# Reading an antibody interface with a Nif11 domain

The target is a Nif11 domain-containing protein from Enterobacterales.

Target sequence: MSVPLFEQFYQQGKKDKLAGVSREQAQQQADYFSSPAFLDAIQRESEFAGKTYSQSQNKKWRLLLSQEAAGAYWDGYEGRK

Starting antibody Fv, numbered sequentially along each chain: VH: QVQLQESGPGLVKPSETLSLTCTVSGGSISTRNWTWIRQPPGKGLEWIGYILSLELTDYNPSLKSRVTISVDTSKSQFSLKLSSVTAADTAVYYCATIHLGSSEGSLYLGVWGHGTTVTVSS VL: DIQMTQSPSSVSASVGDRVTITCRASQGIGKALAWYQQKPGKAPKLLIYAASSLQSGVPSRFSGSGSGTDFTLTISSLQPEDFATYYCQQLDVDGSTFGQGTKVEIK

Predicted complex (target, then binder):
Amino acid sequence: MSVPLFEQFYQQGKKDKLAGVSREQAQQQADYFSSPAFLDAIQRESEFAGKTYSQSQNKKWRLLLSQEAAGAYWDGYEGRK
Amino acid sequence: QVQLQESGPGLVKPSETLSLTCTVSGGSISTRNWTWIRQPPGKGLEWIGYILSLELTDYNPSLKSRVTISVDTSKSQFSLKLSSVTAADTAVYYCATIHLGSSEGSLYLGVWGHGTTVTVSS
Amino acid sequence: DIQMTQSPSSVSASVGDRVTITCRASQGIGKALAWYQQKPGKAPKLLIYAASSLQSGVPSRFSGSGSGTDFTLTISSLQPEDFATYYCQQLDVDGSTFGQGTKVEIK
Repeated sequence: MSVPLFEQFYQQGKKDKLAGVSREQAQQQADYFSSPAFLDAIQRESEFAGKTYSQSQNKKWRLLLSQEAAGAYWDGYEGRK
Repeated sequence: QVQLQESGPGLVKPSETLSLTCTVSGGSISTRNWTWIRQPPGKGLEWIGYILSLELTDYNPSLKSRVTISVDTSKSQFSLKLSSVTAADTAVYYCATIHLGSSEGSLYLGVWGHGTTVTVSS
Repeated sequence: DIQMTQSPSSVSASVGDRVTITCRASQGIGKALAWYQQKPGKAPKLLIYAASSLQSGVPSRFSGSGSGTDFTLTISSLQPEDFATYYCQQLDVDGSTFGQGTKVEIK
């Protein structure tokens, strides 16, 4: 993973697996990455702050952010490199 | 690591539909964003379209009326259909992953398939 | 629609030379630019993303710079394996445009 932000989600997935977090509980964590609270926080911390996007563009960016975070988490949980 | 392989017929007749499949291995199809790219013989690369989060598609405006990208999660495949083909659609077709770069808002294509040649000929 | 213009179309250089390839966007794209290397008969390979970030496993002789509309890929000391065509790419949520390519030939 080339983005430091998403590295933390990879490591969280890895830790959860080692801690015995069930797949059902892991799915709940992955679902959080599509929540407004998560996406608003990520967008505030990124270089997206201060940029004006159309409603359609912002929807696409939020889907992309959600997928990258969840993907990193699942890669860590499933032991994918 | 994710690996991608394109498959489909190498020869397609004019006016028919070109149909290609990209098979995903070494990772889950639901954890990435996917795109199709093509390259006509001796020419540069042209973006065809993408699918984000298994649901939101967008396409190159020059192809939008003829192209559909879809996903079959049970087969770990995503597909390209391009209708009403002509000789201009002869190209090597690639599938690839879309990634978000470290500078946020910077997207790139990290993993590419090997490419499959499609010739449109009568 | 954003147009990406590369220059030069081709360059002929010797092993050890410094090679510079430029890419210009028709409107500002920030740092949303990637560079790819493609050898004959092979798929493109990512070298640089976000204008200047080196992909893992890519030799440090490759570097990228620029922001806005003007971008540069530099090979600090050309090696025989760097014979290839290089493409820049703009990609955002509204789509993508590639530059037309720059062929690097070893003298």

Every structure and every effect on binding described here comes from computation, not experiment.

## CDR-H3 and the neighbouring loops

In CDR-H3, VH Leu100 lies against the target's Phe6, Leu65 and Glu68, and VH Leu107 against Trp61 and Leu64. Is the binder improved by changing leucine 100 to tyrosine and leucine 107 to valine? It appears not; predicted binding worsens, and the starting design remains the running best. The mutant cannot be placed reliably on the target, so no contacts explain the loss.

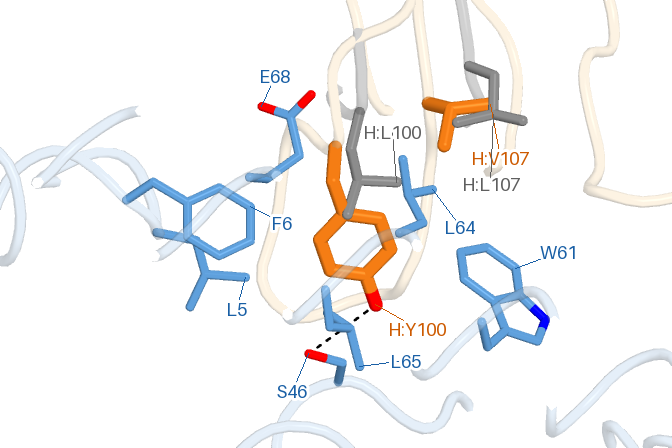
VH leucine 100 to tyrosine and leucine 107 to valine near the target's Phe6, Trp61 and Leu64, with old side chains gray, new ones orange and target residues blue. Here and below, any dashes link polar atoms that lie close in one sampled model; a bond that most other predictions lack is treated as absent in the text.

VH Asp58 forms a salt bridge with the target's Lys60, while VH Gly27 and Glu55 make no lasting contact. If we change aspartate 58 to tryptophan, glycine 27 to aspartate and glutamate 55 to leucine, does predicted binding go down? No, it holds steady, and we keep the starting design. The pose shifts, Trp58 rests against Lys60, and VH Arg32 gains a salt bridge to Glu68. New contacts may offset those lost.

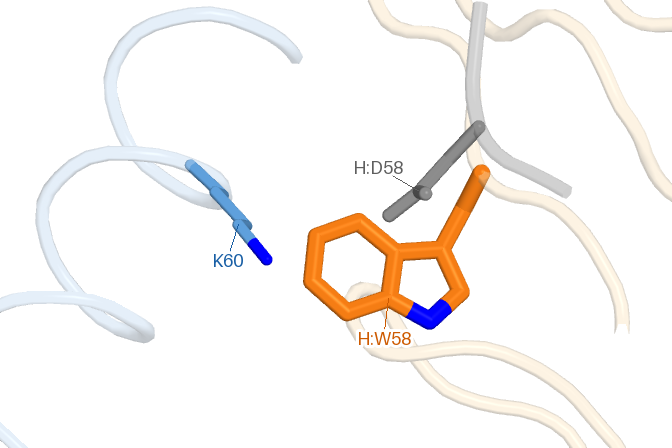
VH aspartate 58 to tryptophan beside the target's Lys60, with the old binder laid onto the new pose.

VH Gly105 only grazes the target's Phe48 and Trp61, and VL Ala32 has no steady partner. Would you call VH glycine 105 to phenylalanine, with VL alanine 32 to aspartate, favourable? Yes, predicted binding rises greatly, and this becomes the running best. Phe105 nestles among the target's Ile42, Glu45, Ser46, Ala49, Lys51, Trp61 and Leu65, while Asp32 pairs with Lys51. Burying a ring in this partly hydrophobic pocket and matching the charge beside it could both help.

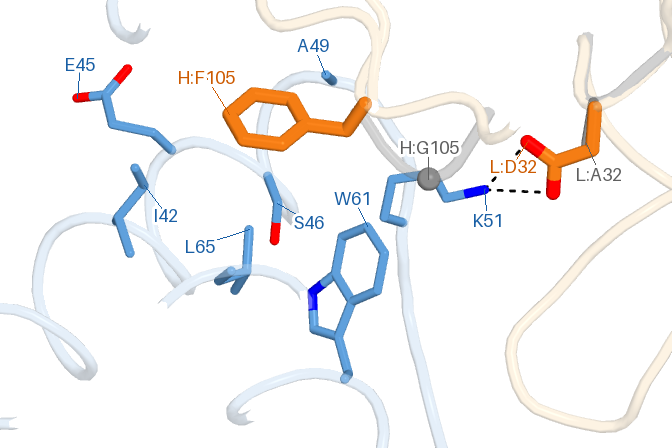
VH glycine 105 to phenylalanine and VL alanine 32 to aspartate by the target's Ile42, Lys51, Trp61 and Leu65, with the old binder laid onto the new pose.

VH Phe105 now occupies that pocket, and VH Leu56 touches the target's Lys59, Lys60 and Leu63. Would phenylalanine 105 to leucine and leucine 56 to isoleucine leave binding unaffected? No, it is predicted to drop, so neither is kept. Ile56 retains its partners, but Leu105 reaches only Phe48 and Trp61, suggesting that it fills the pocket poorly.

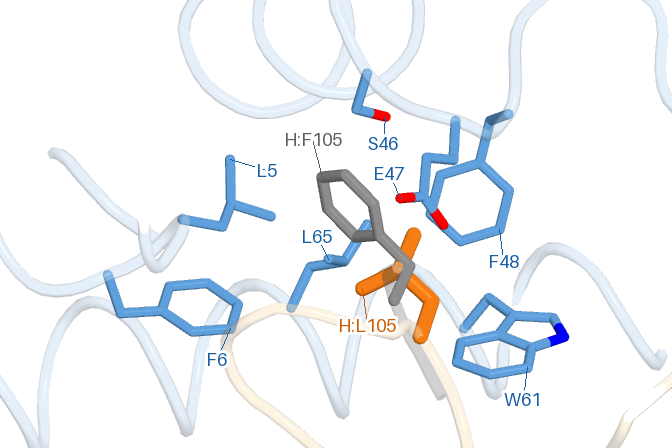
VH phenylalanine 105 to leucine near the target's Phe48, Trp61 and Leu65.

## Along the target's helix from Lys60 to Asp75

VH Arg32 forms salt bridges with the target's Glu68 and Asp75 and a backbone hydrogen bond to Gln67. VL Val93 touches Tyr53, Gln57, Lys60 and Trp61. Does VH arginine 32 to serine, with VL valine 93 to isoleucine, improve binding, or is it a liability? Neither; the prediction is neutral, and the running best stands. Ser32 loses its hold, but Ile93 adds Leu64, and VH Asn33 and Ser53 gain hydrogen bonds to Glu68 and Gln67, perhaps compensating.

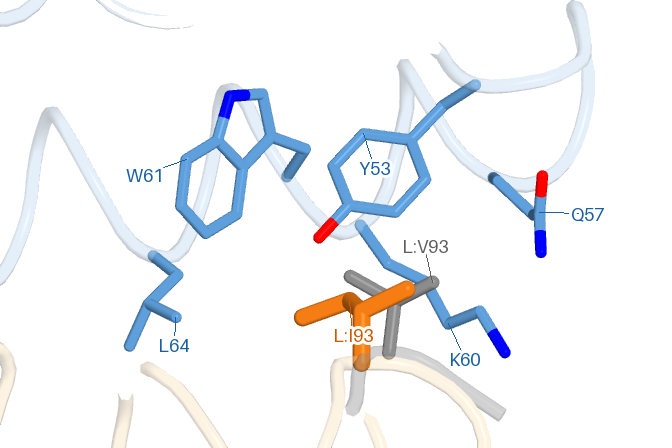
VL valine 93 to isoleucine among the target's Tyr53, Gln57, Lys60, Trp61 and Leu64.

VH Arg32 therefore still has its salt bridges, and VH Leu52 sits against the target's Lys60 and Leu64. How would binding shift with arginine 32 to glycine and leucine 52 to phenylalanine? It is predicted to weaken sharply, and we discard the mutant. Gly32 hardly reaches Gln67, while Phe52 keeps leucine's partners. Since the serine mutant also lacks the salt bridges, their loss alone seems insufficient; glycine's flexibility or the ring's bulk may matter.

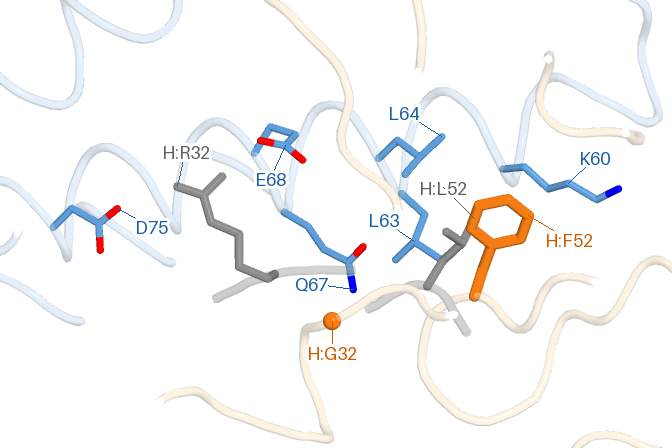
VH leucine 52 to phenylalanine and arginine 32 to glycine along the target's Lys60, Leu64, Gln67, Glu68 and Asp75.

VH Ser53 touches the target's Leu63, and VH Phe105 sits in its pocket. Is the binder improved by serine 53 to tryptophan and phenylalanine 105 to tyrosine? It appears not; modelled binding worsens, and both are dropped. Tyr105 hydrogen-bonds to Glu45 but loses Ile42 and Ala49. Trp53 lies on Gln67, where VH Ser30 and Arg32 lose their backbone hydrogen bonds. Either a hydroxyl in the pocket or crowding at Gln67 could be responsible.

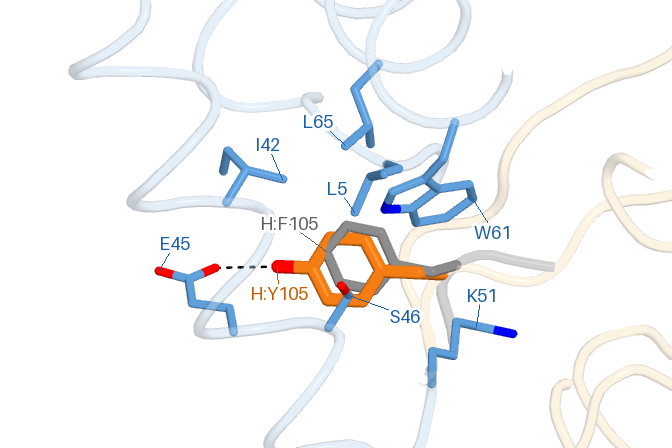
VH phenylalanine 105 to tyrosine among the target's Ile42, Glu45, Lys51, Trp61 and Leu65.

VH Leu56 covers the target's Lys59, Lys60 and Leu63, and VL Asp32 pairs with Lys51. If we change VH leucine 56 to tyrosine and VL aspartate 32 to glutamate, does predicted binding go down? Yes, it drops, so we keep neither. Tyr56 loses Lys59, and Glu32 finds no steady partner. The charge is unchanged, so the longer side chain may simply be badly placed for Lys51.

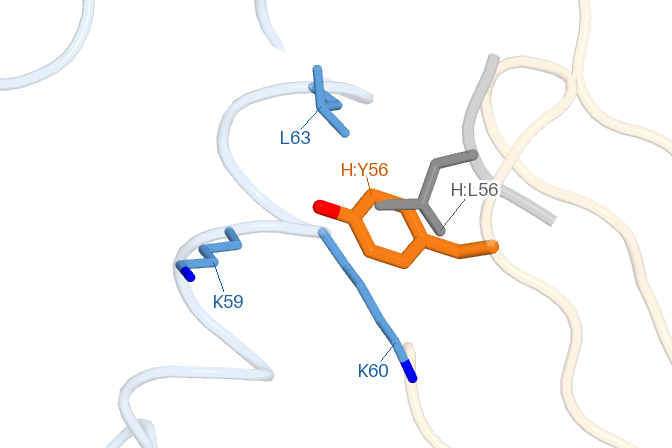
VH leucine 56 to tyrosine beside the target's Lys59, Lys60 and Leu63.

## Around the target's Lys51 and Arg80

VL Asp32 holds the target's Lys51, while VL Asp92 just brushes Tyr53. Is aspartate 32 to asparagine, with aspartate 92 to glutamate, a favourable move? It is predicted to be neither favourable nor harmful, and is not carried forward. Asn32 hydrogen-bonds to Lys51, while Glu92 takes over the salt bridge and hydrogen-bonds to Tyr53. Apparently the lysine's acidic partner can come from either loop.

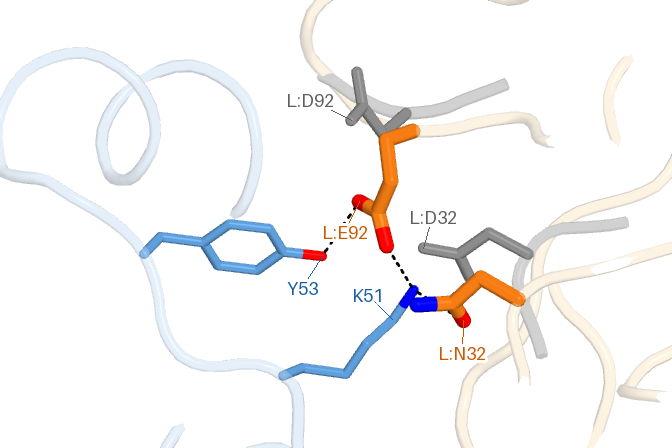
VL aspartate 92 to glutamate and aspartate 32 to asparagine by the target's Lys51 and Tyr53.

VH Gly26 and Gly27 skim the target's Arg80. Is it true that glycine 26 to serine and glycine 27 to alanine would leave binding unaffected? Yes, the prediction is essentially unchanged, and the glycines stay. Both new residues still only skim Arg80, probably too peripheral to matter.

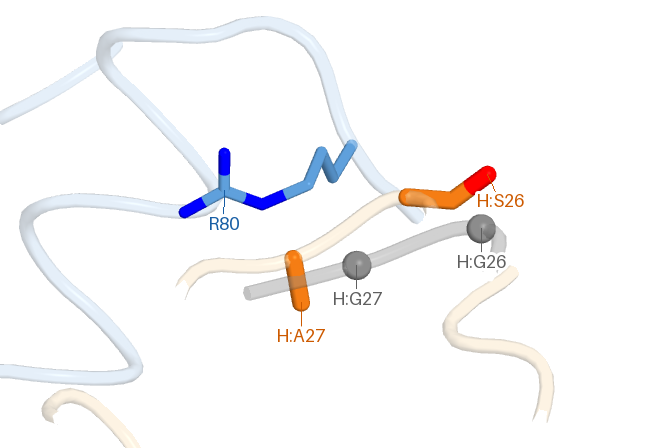
VH glycine 26 to serine and glycine 27 to alanine near the target's Arg80.

VH Gly27 remains at that edge, whereas VH Leu100 touches the target's Phe6 and Trp61 and meets Glu68 with both packing and a backbone hydrogen bond. Do glycine 27 to isoleucine and leucine 100 to proline help, or are they a liability? They are a predicted liability, and we set them aside. Ile27 makes only glancing contact. Pro100 still packs but has no backbone NH to donate; that hydrogen bond disappears, as does VH Arg32's salt bridge to Glu68, plausibly explaining the drop.

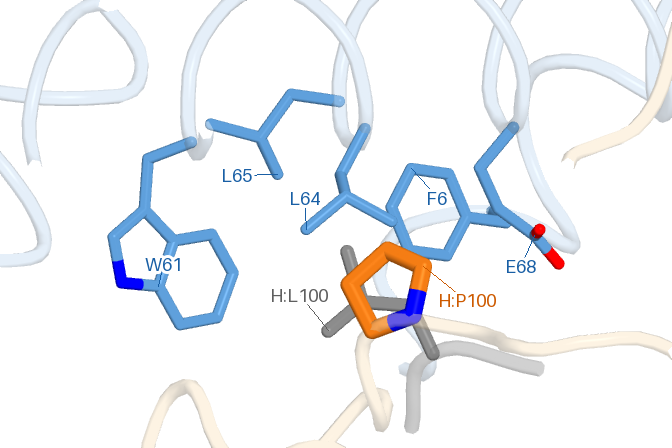
VH leucine 100 to proline among the target's Phe6, Trp61, Leu65 and Glu68.

Neither VH Ser106 nor VL Gly30 has a steady contact. How would binding shift with VH serine 106 to alanine and VL glycine 30 to asparagine? It is predicted to strengthen, giving a new running best. Asn30 hydrogen-bonds to the backbone of the target's Gly50, and Ala106 lightly touches Lys51. The extra bond may help, though the two changes are not tested apart.

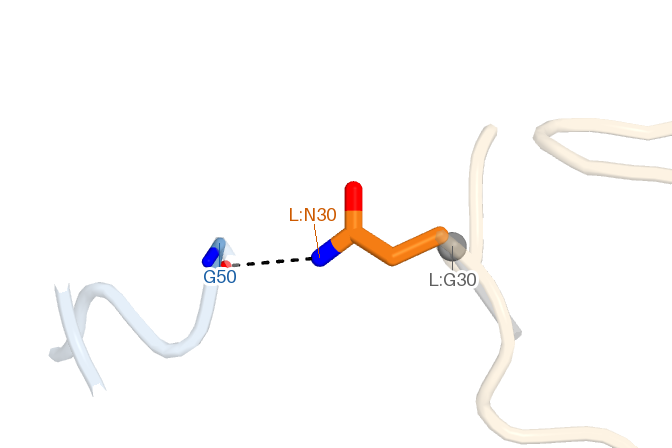
VL glycine 30 to asparagine beside the target's Gly50.

## Around the target's Leu64 and Glu68

VH Leu52 contacts the target's Lys60 and Leu64, VH Ile98 grazes Leu64 and Glu68, and VH Glu104 grazes Ala49 and Lys51. Is the binder improved by leucine 52 to isoleucine, isoleucine 98 to leucine and glutamate 104 to histidine? It appears so; predicted binding rises, and all three join the running best. Their own contacts are unchanged and do not explain the gain. Elsewhere, VH Arg32 gains the target's Gly71 and VH Phe105 regains Ala49, hinting at a closer fit.

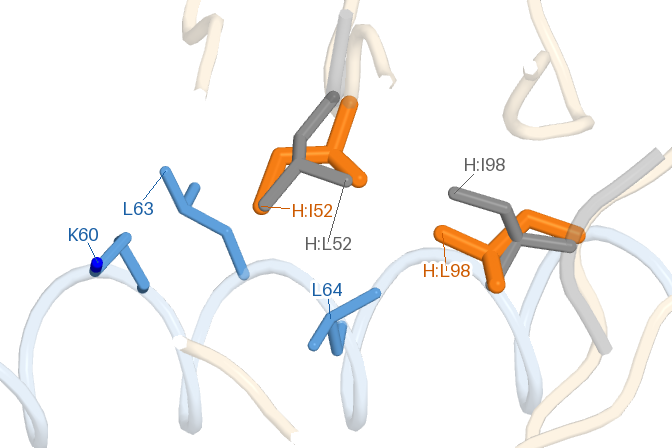
VH leucine 52 to isoleucine and isoleucine 98 to leucine near the target's Lys60, Leu63 and Leu64.

VH Arg32 spans the target's Glu68, Gly71 and Asp75, VH Leu98 grazes Leu64 and Glu68, and VH Leu107 rests on Leu64. If we change arginine 32 to proline, leucine 98 to serine and leucine 107 to asparagine, does predicted binding go down? Yes, steeply, and the mutant is discarded. No dependable pose emerges. Proline might distort CDR-H1, and the polar replacements might undermine hydrophobic packing, but we cannot separate these possibilities.

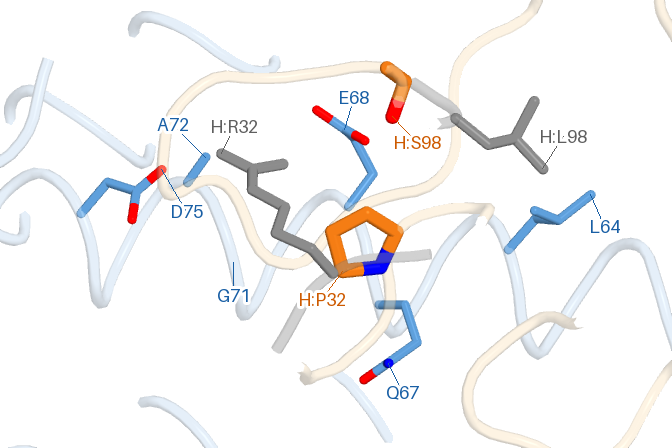
VH arginine 32 to proline and leucine 98 to serine, laid onto the earlier design's pose near the target's Leu64, Glu68 and Asp75.

VH Leu100 touches the target's Phe6, Trp61, Leu65 and Glu68, while VH Phe105's pocket now includes Leu5 and Phe6. Would you call leucine 100 to isoleucine, with phenylalanine 105 to tryptophan, favourable? No, the prediction is unfavourable, and the running best stands. Ile100 keeps the backbone bond to Glu68, but Trp105 loses Phe6, Glu45, Ala49 and Trp61. The larger ring seems to fit less well.

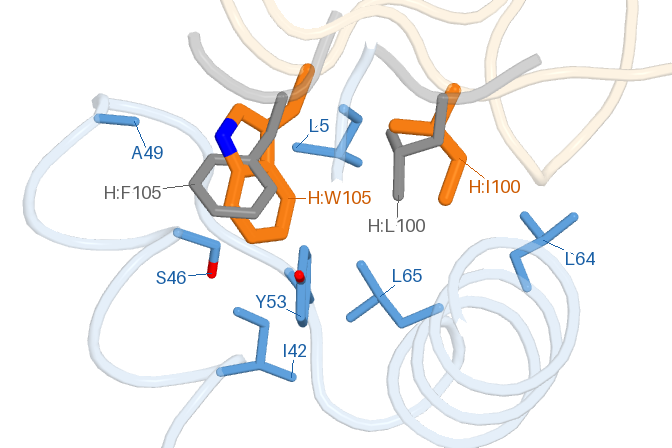
VH phenylalanine 105 to tryptophan and leucine 100 to isoleucine near the target's Leu5, Ile42, Leu64 and Leu65.

VH Asn33 lies against the target's Gln67, and VH His99 scarcely reaches Glu68. Would asparagine 33 to leucine and histidine 99 to arginine leave binding unaffected? No, computed binding drops, so neither is kept. Leu33 adds Leu64 and Arg99 pairs with Glu68, but VH Ile52 and Arg32 lose those same partners, and VH Ser30 loses its bond to Gln67. The newcomers seem to displace contacts rather than add them.

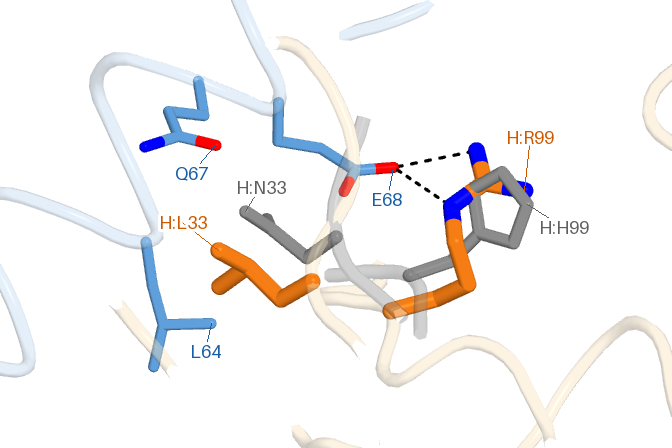
VH asparagine 33 to leucine and histidine 99 to arginine by the target's Leu64, Gln67 and Glu68.

VH Asp58 pairs with the target's Lys60, and VH Leu100 keeps its contacts from Phe6 to Glu68. Do aspartate 58 to threonine and leucine 100 to isoleucine help, or are they a liability? Neither; they are neutral in the model and are not adopted. Thr58 hydrogen-bonds to Lys60, while Ile100 preserves leucine's contacts and adds Leu64. This suggests that tryptophan is the likelier culprit in the earlier Ile100 mutant.

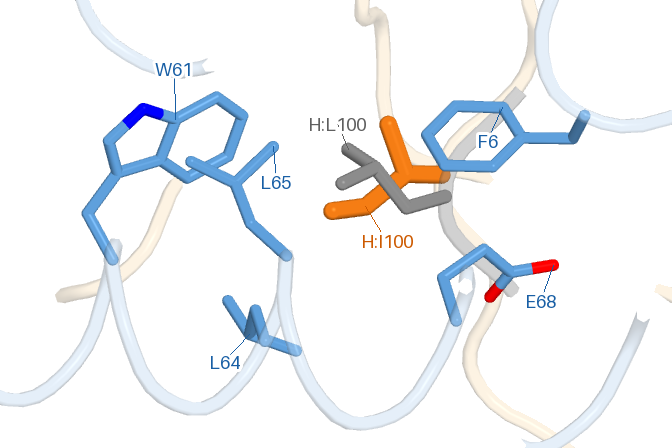
VH leucine 100 to isoleucine among the target's Phe6, Trp61, Leu64, Leu65 and Glu68.

VH Gly26 skims the target's Arg80, and VH Leu107 rests on Leu64. How would binding shift with glycine 26 to tyrosine and leucine 107 to phenylalanine? It is predicted to weaken, and the running best stays. Tyr26 still only skims Arg80, Phe107 adds Trp61, and VH Gln1 loses Lys81. These contacts offer no clear explanation.

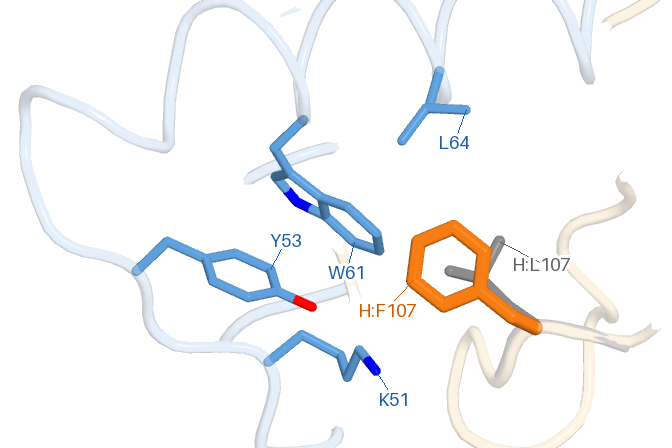
VH leucine 107 to phenylalanine near the target's Trp61 and Leu64.

## What this target wants

The best design overall carries VH Ile52, Leu98, His104, Phe105 and Ala106 with VL Asn30 and Asp32. It has a confidently modelled interface and far stronger predicted binding than the start.

Its sequence: VH: QVQLQESGPGLVKPSETLSLTCTVSGGSISTRNWTWIRQPPGKGLEWIGYIISLELTDYNPSLKSRVTISVDTSKSQFSLKLSSVTAADTAVYYCATLHLGSSHFALYLGVWGHGTTVTVSS VL: DIQMTQSPSSVSASVGDRVTITCRASQGINKDLAWYQQKPGKAPKLLIYAASSLQSGVPSRFSGSGSGTDFTLTISSLQPEDFATYYCQQLDVDGSTFGQGTKVEIK

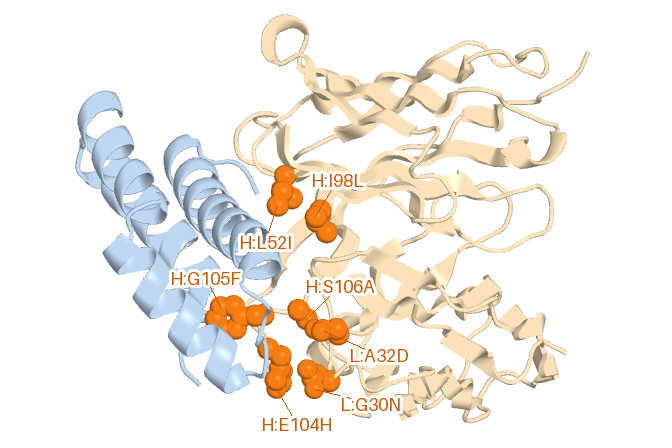
The whole final complex, target pale blue and binder pale orange, with side chains that differ from the start as orange spheres.

The predictions favour a hydrophobic centre built on CDR-H3. Phenylalanine suits VH 105, in the pocket lined by the target's Leu5, Phe6, Ile42, Trp61 and Leu65. VH 100 suits leucine or isoleucine, with a backbone free to hydrogen-bond to Glu68. Medium aliphatic side chains at VH 52, 56 and 107 cover the target's Leu63 and Leu64, while VL Val93 meets Tyr53 and Trp61.

Around that centre, they favour complementary polar groups. VL Asp32 and Asp92 face the target's Lys51, VH Asp58 and VL Asp94 face Lys60, and VH Arg32 faces Glu68 and Asp75. Individual salt bridges appear replaceable, since neutral mutants give them up while gaining other contacts.

The predictions argue against leucine, tyrosine or tryptophan at VH 105, proline or tyrosine at VH 100, glycine or proline at VH 32, and valine, asparagine or phenylalanine at VH 107. Each comes paired with other changes, so these are cautions rather than isolated effects. Above all, avoid bulk or charge that merely takes a partner from a well-placed neighbour.